# Shaping a minibinder against uterocalin

Uterocalin is a protein of the lipocalin family, and the version used here came from a laurasiatherian mammal. The site approached by the binder consisted mostly of β-strands, where hydrophobic side chains and histidines lay among polar and charged residues.

Target sequence: MNLLLLAMGLILPRRPHALHMGPGDPNFDEKLVKGKWFSVALASNEPKFIAKDTDMKFFIHKIQVTPESLQFHFHRKVRGMCVPTMMTAHKTKKKFQYTVNHSGHKTIFLEKVDPKHFVIFCAHSMKHGKETVVVTLFSRTPTVSPDVMWMFKKYCKTHGIHTSNIVDLTQTDRCLHARH

Starting sequence of the 94-residue helical minibinder: GEEAFRELKRKLEELKEKARRAIKEGAAPYMQVLNELDALLIEVVEFGDNAGDSEEAKRQSREIRRLFQEIANIFLEKYDRDDDNEEFWRRVQQ

Predicted complex (target, then binder):
Amino acid sequence: MNLLLLAMGLILPRRPHALHMGPGDPNFDEKLVKGKWFSVALASNEPKFIAKDTDMKFFIHKIQVTPESLQFHFHRKVRGMCVPTMMTAHKTKKKFQYTVNHSGHKTIFLEKVDPKHFVIFCAHSMKHGKETVVVTLFSRTPTVSPDVMWMFKKYCKTHGIHTSNIVDLTQTDRCLHARH
Amino acid sequence: GEEAFRELKRKLEELKEKARRAIKEGAAPYMQVLNELDALLIEVVEFGDNAGDSEEAKRQSREIRRLFQEIANIFLEKYDRDDDNEEFWRRVQQ
């Protein structure tokens, strides 16, 4: 690898993949993220993902776990309708790292988890040299304690996401009426 | 207009019956109907966005969205009923 190209190219993105450390327990059983969740917060370096009334917001309903994948079952709010949407994230050789091959390649990281309370996922996509990062906080309950929300905000700041790009979803219509 | 409303309503009613059957049949029919619902979402949005401001147009838009949501709810019921059906969900991902 050309050392000059490495230094010039890597300096521009500023966010190395080393910030994706995963769960503290390297033996964490990924199957424990299965089941019902609520979207409670969202953060992104791209403002259009956090803009009011965007169709870019997806609200988690359920995670299914298979030997090969995590299947995210979301609701997308479109013109007042709650539309079911499924995203399959395929397991890779790297633990806690997944890929989605839809509208370009996305890499999903399982970043932090307390399986009875919350989980943080981070999604990276790259298009035309621009990296988009979306960080999500899911909770087993519709709301979270101030401590959990503060932890999420701190996590986002250490990953270079400004606080103005962090959205508290607990006061928005998250299609909860469409859940059974 | 009135013709667009009737046609879209007919499509949604047909898809609703198809969805009720598909959730019993397996992963491939399930995914086929879900893809058809996704395609109809575009037509539902355009119908509403192009509707006028009359009370009749508003009523028609509400009915179309209600019908769409009824079909979506059939799929949401399947999510909850088959939570432990790992083989079904594995086939859906294909």
């Amino acid at each position: 690898m050309n050392l000059l190209l490495l230094a010039m190219g890597l300096i521009l993105p500023r966010r190395p993949h080393a910030l994706h450390m995963g769960p503290g327990d390297p033996n964490f059983d990924e199957k424990l993220v299965k089941g019902k969740w609520f979207s409670v917060a969202l953060a992104s370096n791209e403002p259009k993902f956090i803009a009011k009334d965007t169709d870019m917001k997806f609200f988690i309903h359920k995670i299914q776990v298979t030997p090969e994948s995590l299947q995210f079952h979301f609701h997308r709010k479109v013109r007042g309708m709650c539309v079911p949407t499924m995203m399959t994230a395929h397991k890779t050789k790297k633990k806690f790292q997944y890929t989605v091959n839809h509208s370009g390649h996305k890499t999903i990281f399982l970043e932090k988890v307390d399986p009875k309370h919350f989980v943080i996922f981070c999604a990276h996509s790259m298009k035309h040299g621009k990296e988009t990062v979306v960080v999500t906080l899911f909770s087993r309950t519709p709301t979270v304690s101030p401590d959990v929300m503060w932890m999420f905000k701190k996590y986002c700041k250490t990953h270079g996401i400004h606080t103005s790009n962090i959205v508290d979803l607990t006061q928005t219509d998250r299609c909860l009426h469409a859940r059974h | 207009g009135e013709e667009a409303f009737r046609e879209l309503k007919r499509k949604l009613e047909e898809l609703k019956e198809k969805a009720r059957r598909a959730i019993k049949e397996g992963a491939a029919p399930y995914m086929q109907v879900l893809n058809e619902l996704d395609a109809l979402l575009i037509e539902v949005v355009e119908f509403g966005d192009n509707a006028g401001d009359s009370e009749e147009a508003k009523r028609q838009s509400r009915e179309i969205r209600r019908l769409f949501q009824e079909i979506a709810n059939i799929f949401l019921e399947k999510y909850d009923r088959d939570d432990d059906n790992e083989e079904f969900w594995r086939r859906v991902q294909q």

All structures and binding outcomes described here were computed by a model, and none was measured experimentally.

At the start, binder helices 2 and 3 met the target's stretch from V78 to M86. The end of helix 3 and the following loop reached target K62, while helix 4 lay along target Q64 to H73. Each variant was compared with the parent sequence, meaning the best design up to that point.

## Helix 3 at the target's histidines

Y79H, in helix 3, left the binder about as likely to bind as before, by the model. The tyrosine had rested against target H61, H73 and P84, with a backbone hydrogen bond to target K62. Histidine kept that bond and the H73 contact, added a hydrogen bond to H73, and gave up H61 and P84. The polar gain may have offset the lost packing. The parent sequence kept Y79.

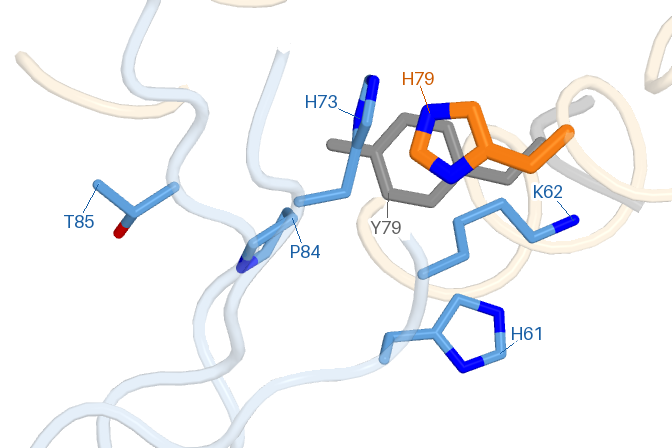
Binder Y79H, with the old side chain in gray, the new one in orange, and target H61, K62, H73 and P84 in blue. These views use one predicted model apiece and draw its polar contacts as dashes; some don't hold up in repeat predictions, and the text doesn't count them.

## Helix 2 beside target R79 and M81

V44R, in helix 2, made binding far less likely in the model. Valine had made a hydrophobic contact with target M81, but the arginine variant could not be placed reliably. A long, charged side chain probably suited this nonpolar spot poorly, especially near the positive charge of target R79.

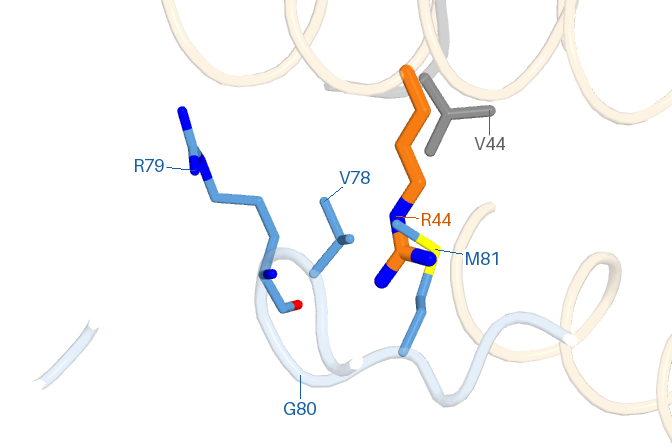
Binder V44R, laid onto the parent's pose, with target V78, R79 and M81.

With D49Y, farther along the same helix, the predicted chance of binding fell steeply. Aspartate had formed a salt bridge with target R79, and no dependable complex emerged with tyrosine. A neutral ring cannot supply that charge pairing, which was the likely reason.

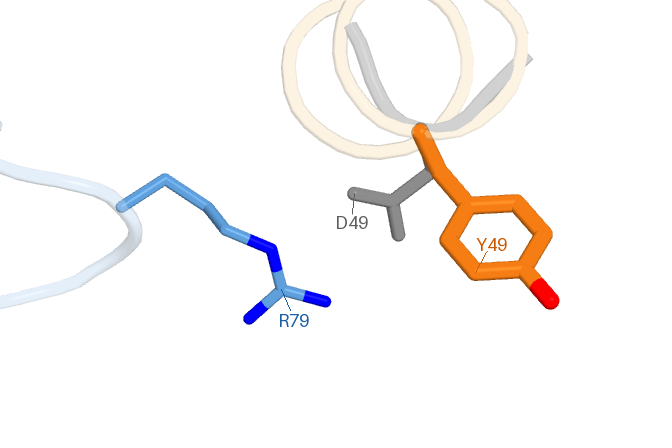
Binder D49Y, superimposed on the parent's pose, beside target R79.

## The middle of helix 3

The model judged A72Y far less likely to bind. The small alanine had sat against target P84, and the variant's position on the target was uncertain. The helix apparently passed too close to the target here to accommodate an aromatic ring.

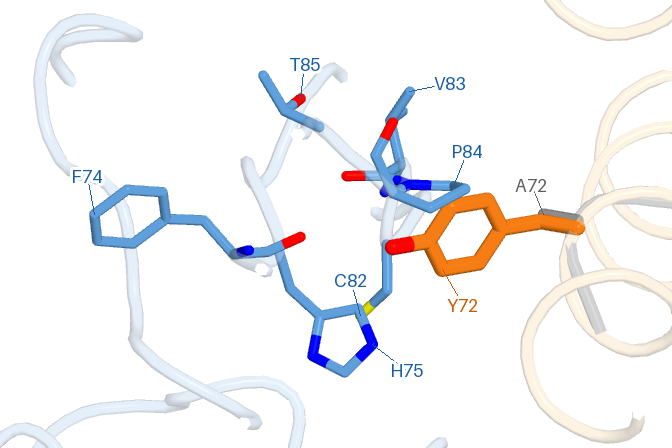
Binder A72Y, laid onto the parent's pose, with target H75, C82, V83 and P84.

L76K, one turn along, was less likely to bind by the model. Leucine had touched target H75 and A178, whereas lysine lay along target A178, R179 and H180 and left H75. Packing was also lost between binder Q69 and target C82, and between binder Y79 and target P84. The charged side chain seemed to prefer the target's chain end, at the expense of contact with the strands.

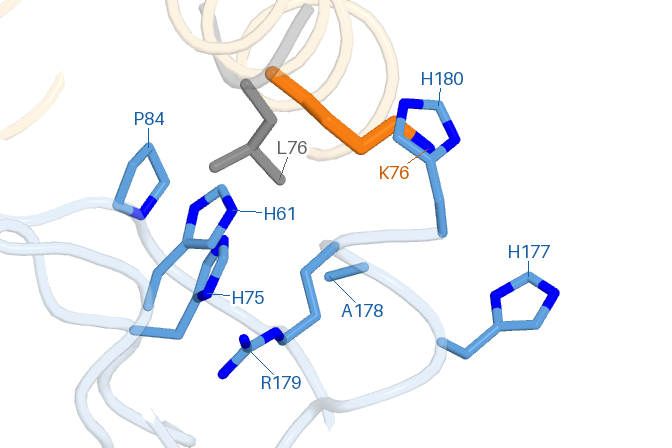
Binder L76K with target H75, P84, A178, R179 and H180.

## Aromatic side chains on helices 4 and 3

For W89K, in helix 4, binding was predicted to be far less likely. Tryptophan had lain against target Q64 and H73 while its backbone hydrogen-bonded to target Q71. The lysine variant had no trustworthy placement. Lysine has the same backbone groups, so the missing broad, flat ring was the more plausible cause.

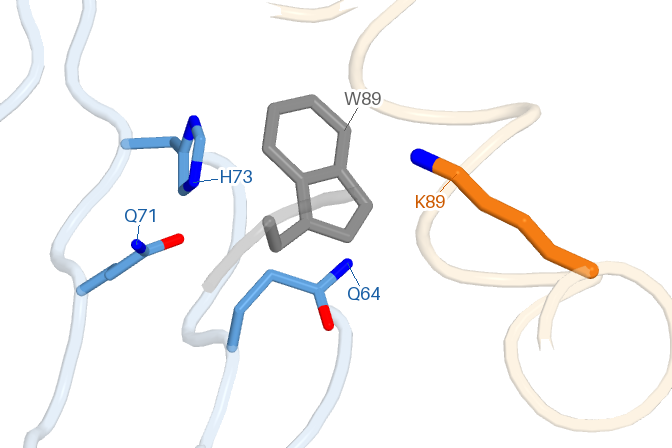
Binder W89K, overlaid on the parent's pose, with target Q64, Q71 and H73.

F68Y, in helix 3, left the design far less likely to bind in the model. Phenylalanine had nestled against target M81 and V83, and with tyrosine the model found no convincing arrangement. The two differ only by a hydroxyl, which may have been crowded or buried without a hydrogen-bond partner. A conservative substitution can be costly on a closely fitted nonpolar surface.

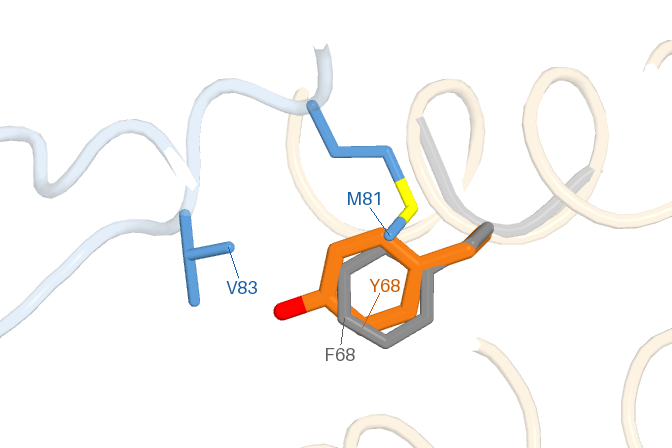
Binder F68Y, laid onto the parent's pose, beside target M81 and V83.

## Acidic residues around target K62

D83W, in the loop after helix 3, sharply lowered the modelled likelihood of binding. Aspartate had made a salt bridge with target K62 and a backbone hydrogen bond to target Q64. The variant could not be positioned with confidence. Tryptophan removed the charge and added bulk, and either could have unsettled the loop.

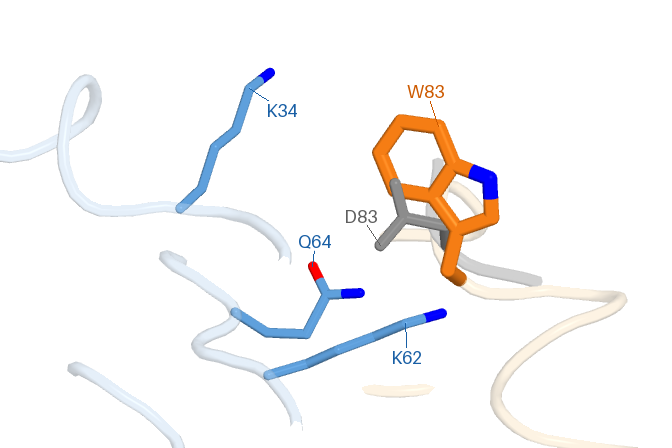
Binder D83W with target K34, K62 and Q64.

At the end of helix 3, D80M was far less likely to bind by the model. Aspartate had paired with target K62 and hydrogen-bonded to the backbone of target H180. Methionine only grazed target H61, K62 and R179, and binder Y79 lost its contact with target P84. Together with D83W, this suggested that the region needed acidic partners more than hydrophobic surface.

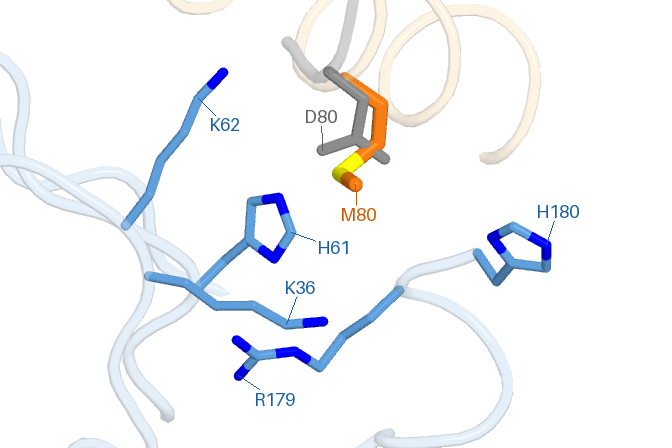
Binder D80M with target H61, K62, R179 and H180.

## Helices 2 and 3 around target P84

A72I, in helix 3, made predicted binding less likely. Isoleucine kept alanine's contact with target P84 and added target V83, while binder R65 gained a hydrogen bond to the backbone of target R79. However, binder Q69 lost both its packing on target C82 and its hydrogen bond to that residue's backbone. Extra bulk probably displaced the helix, which would fit the heavier penalty for the larger tyrosine.

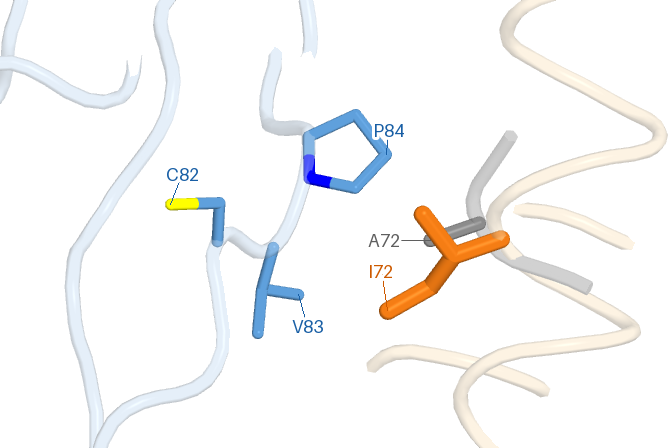
Binder A72I beside target C82, V83 and P84.

D38Q, in helix 2, made predicted binding more likely. Aspartate had scarcely reached target R76, whereas glutamine hydrogen-bonded to the backbone of target P84. Neighbouring binder L37 also came into contact with that proline. Glutamine is longer than aspartate and can donate a hydrogen bond to a backbone carbonyl, which plausibly explained the gain. D38Q entered the parent sequence, the first substitution to be kept.

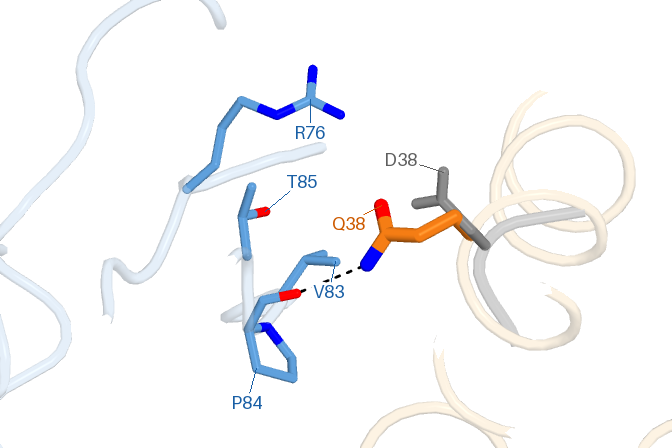
Binder D38Q with target R76, V83, P84 and T85.

On that background, L76F in helix 3 was more likely to bind, by the model. In this parent, leucine had packed only against target H75. Phenylalanine retained that contact and extended to target C82, V83, P84 and A178. The ring seemed to fill a largely nonpolar hollow that leucine underfilled and lysine had avoided. The parent sequence now carried D38Q/L76F.

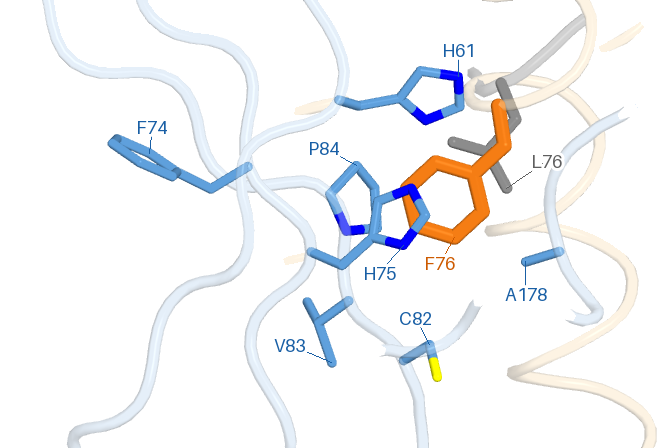
Binder L76F among target H75, C82, V83, P84 and A178.

## The polar end of helix 4

Q93N left the modelled likelihood of binding essentially unchanged. In this parent, glutamine had hydrogen-bonded to target T66 and S69. The shorter asparagine kept the S69 bond, released T66, and both bonded to and lay against target Q71 and T88. This polar patch apparently offered partners for either amide. Q93 stayed in the parent sequence.

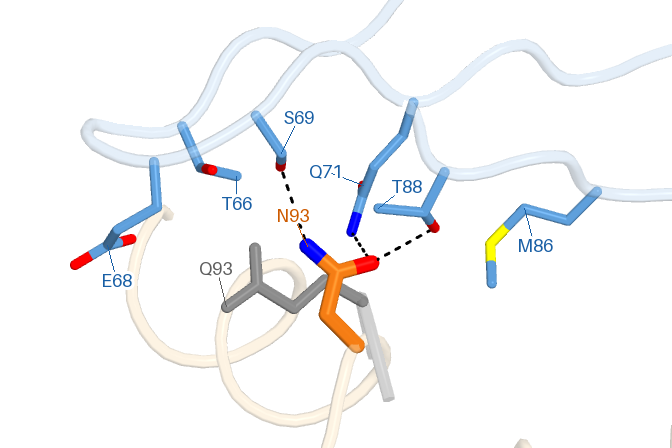
Binder Q93N with target T66, S69, Q71 and T88.

## The strand surface from target H73 to M86

With Y79W in helix 3, the design became more likely to bind in the model. Tyrosine in this parent had touched target H61 and H73, with a backbone hydrogen bond to target K62. Tryptophan preserved all of these and added packing against target K62, F74, P84 and M86. Binder Y30 and L34 also settled against target M86. Where histidine had traded contacts, the larger ring extended them, which probably accounted for the improvement. Y79W joined the parent sequence.

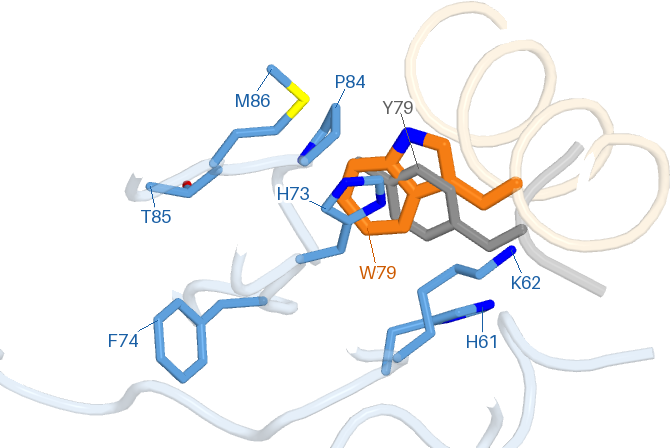
Binder Y79W among target H61, K62, H73, F74, P84 and M86.

The model rated L37I, in helix 2, less likely to bind. Leucine had leaned on target P84, but isoleucine made no consistent contact with the target. The two are equal in size and similarly hydrophobic, so shape was the likely cause, as isoleucine branches closer to the backbone. The parent sequence kept L37.

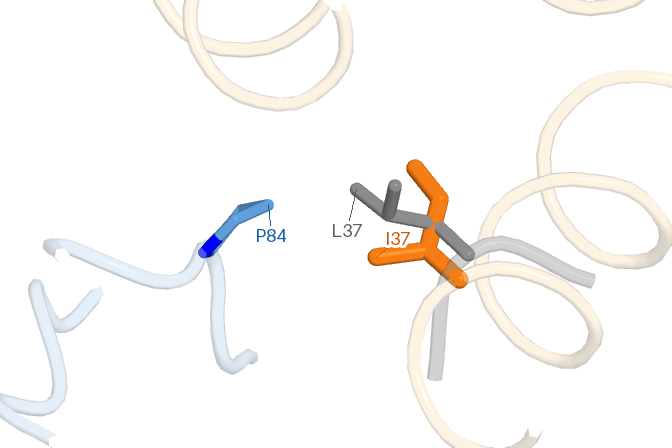
Binder L37I beside target P84.

## The whole interface

The best design was D38Q/L76F/Y79W. By the model, it was far more likely to bind than the starting design, and its interface was predicted with confidence.

Final sequence: GEEAFRELKRKLEELKEKARRAIKEGAAPYMQVLNELQALLIEVVEFGDNAGDSEEAKRQSREIRRLFQEIANIFFEKWDRDDDNEEFWRRVQQ

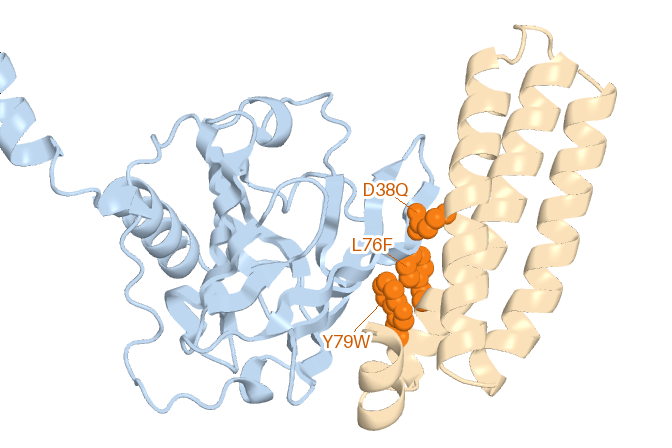
The final complex, with the target in pale blue, the binder in pale orange, and binder Q38, F76 and W79 as orange spheres.

The predictions favored a closely fitted, largely hydrophobic core around target P84. Large aromatic rings suited binder positions 76 and 79, while position 72 did best as a small alanine and position 37 as leucine. Glutamine at binder position 38 added a hydrogen bond to the target's backbone. Beside this core, the model preferred nonpolar V44 and F68 against target M81, and the broad ring of binder W89 against target Q64 and H73.

Around the edges, the predictions favored acidic binder residues, with D49 facing target R79, and D80 and D83 near target K62. Either amide served at binder position 93. The changes to avoid were positive charges at hydrophobic positions 44, 76 and 89, bulky neutral replacements for those aspartates, added size at 72, a hydroxyl at 68, and branching near the backbone at 37.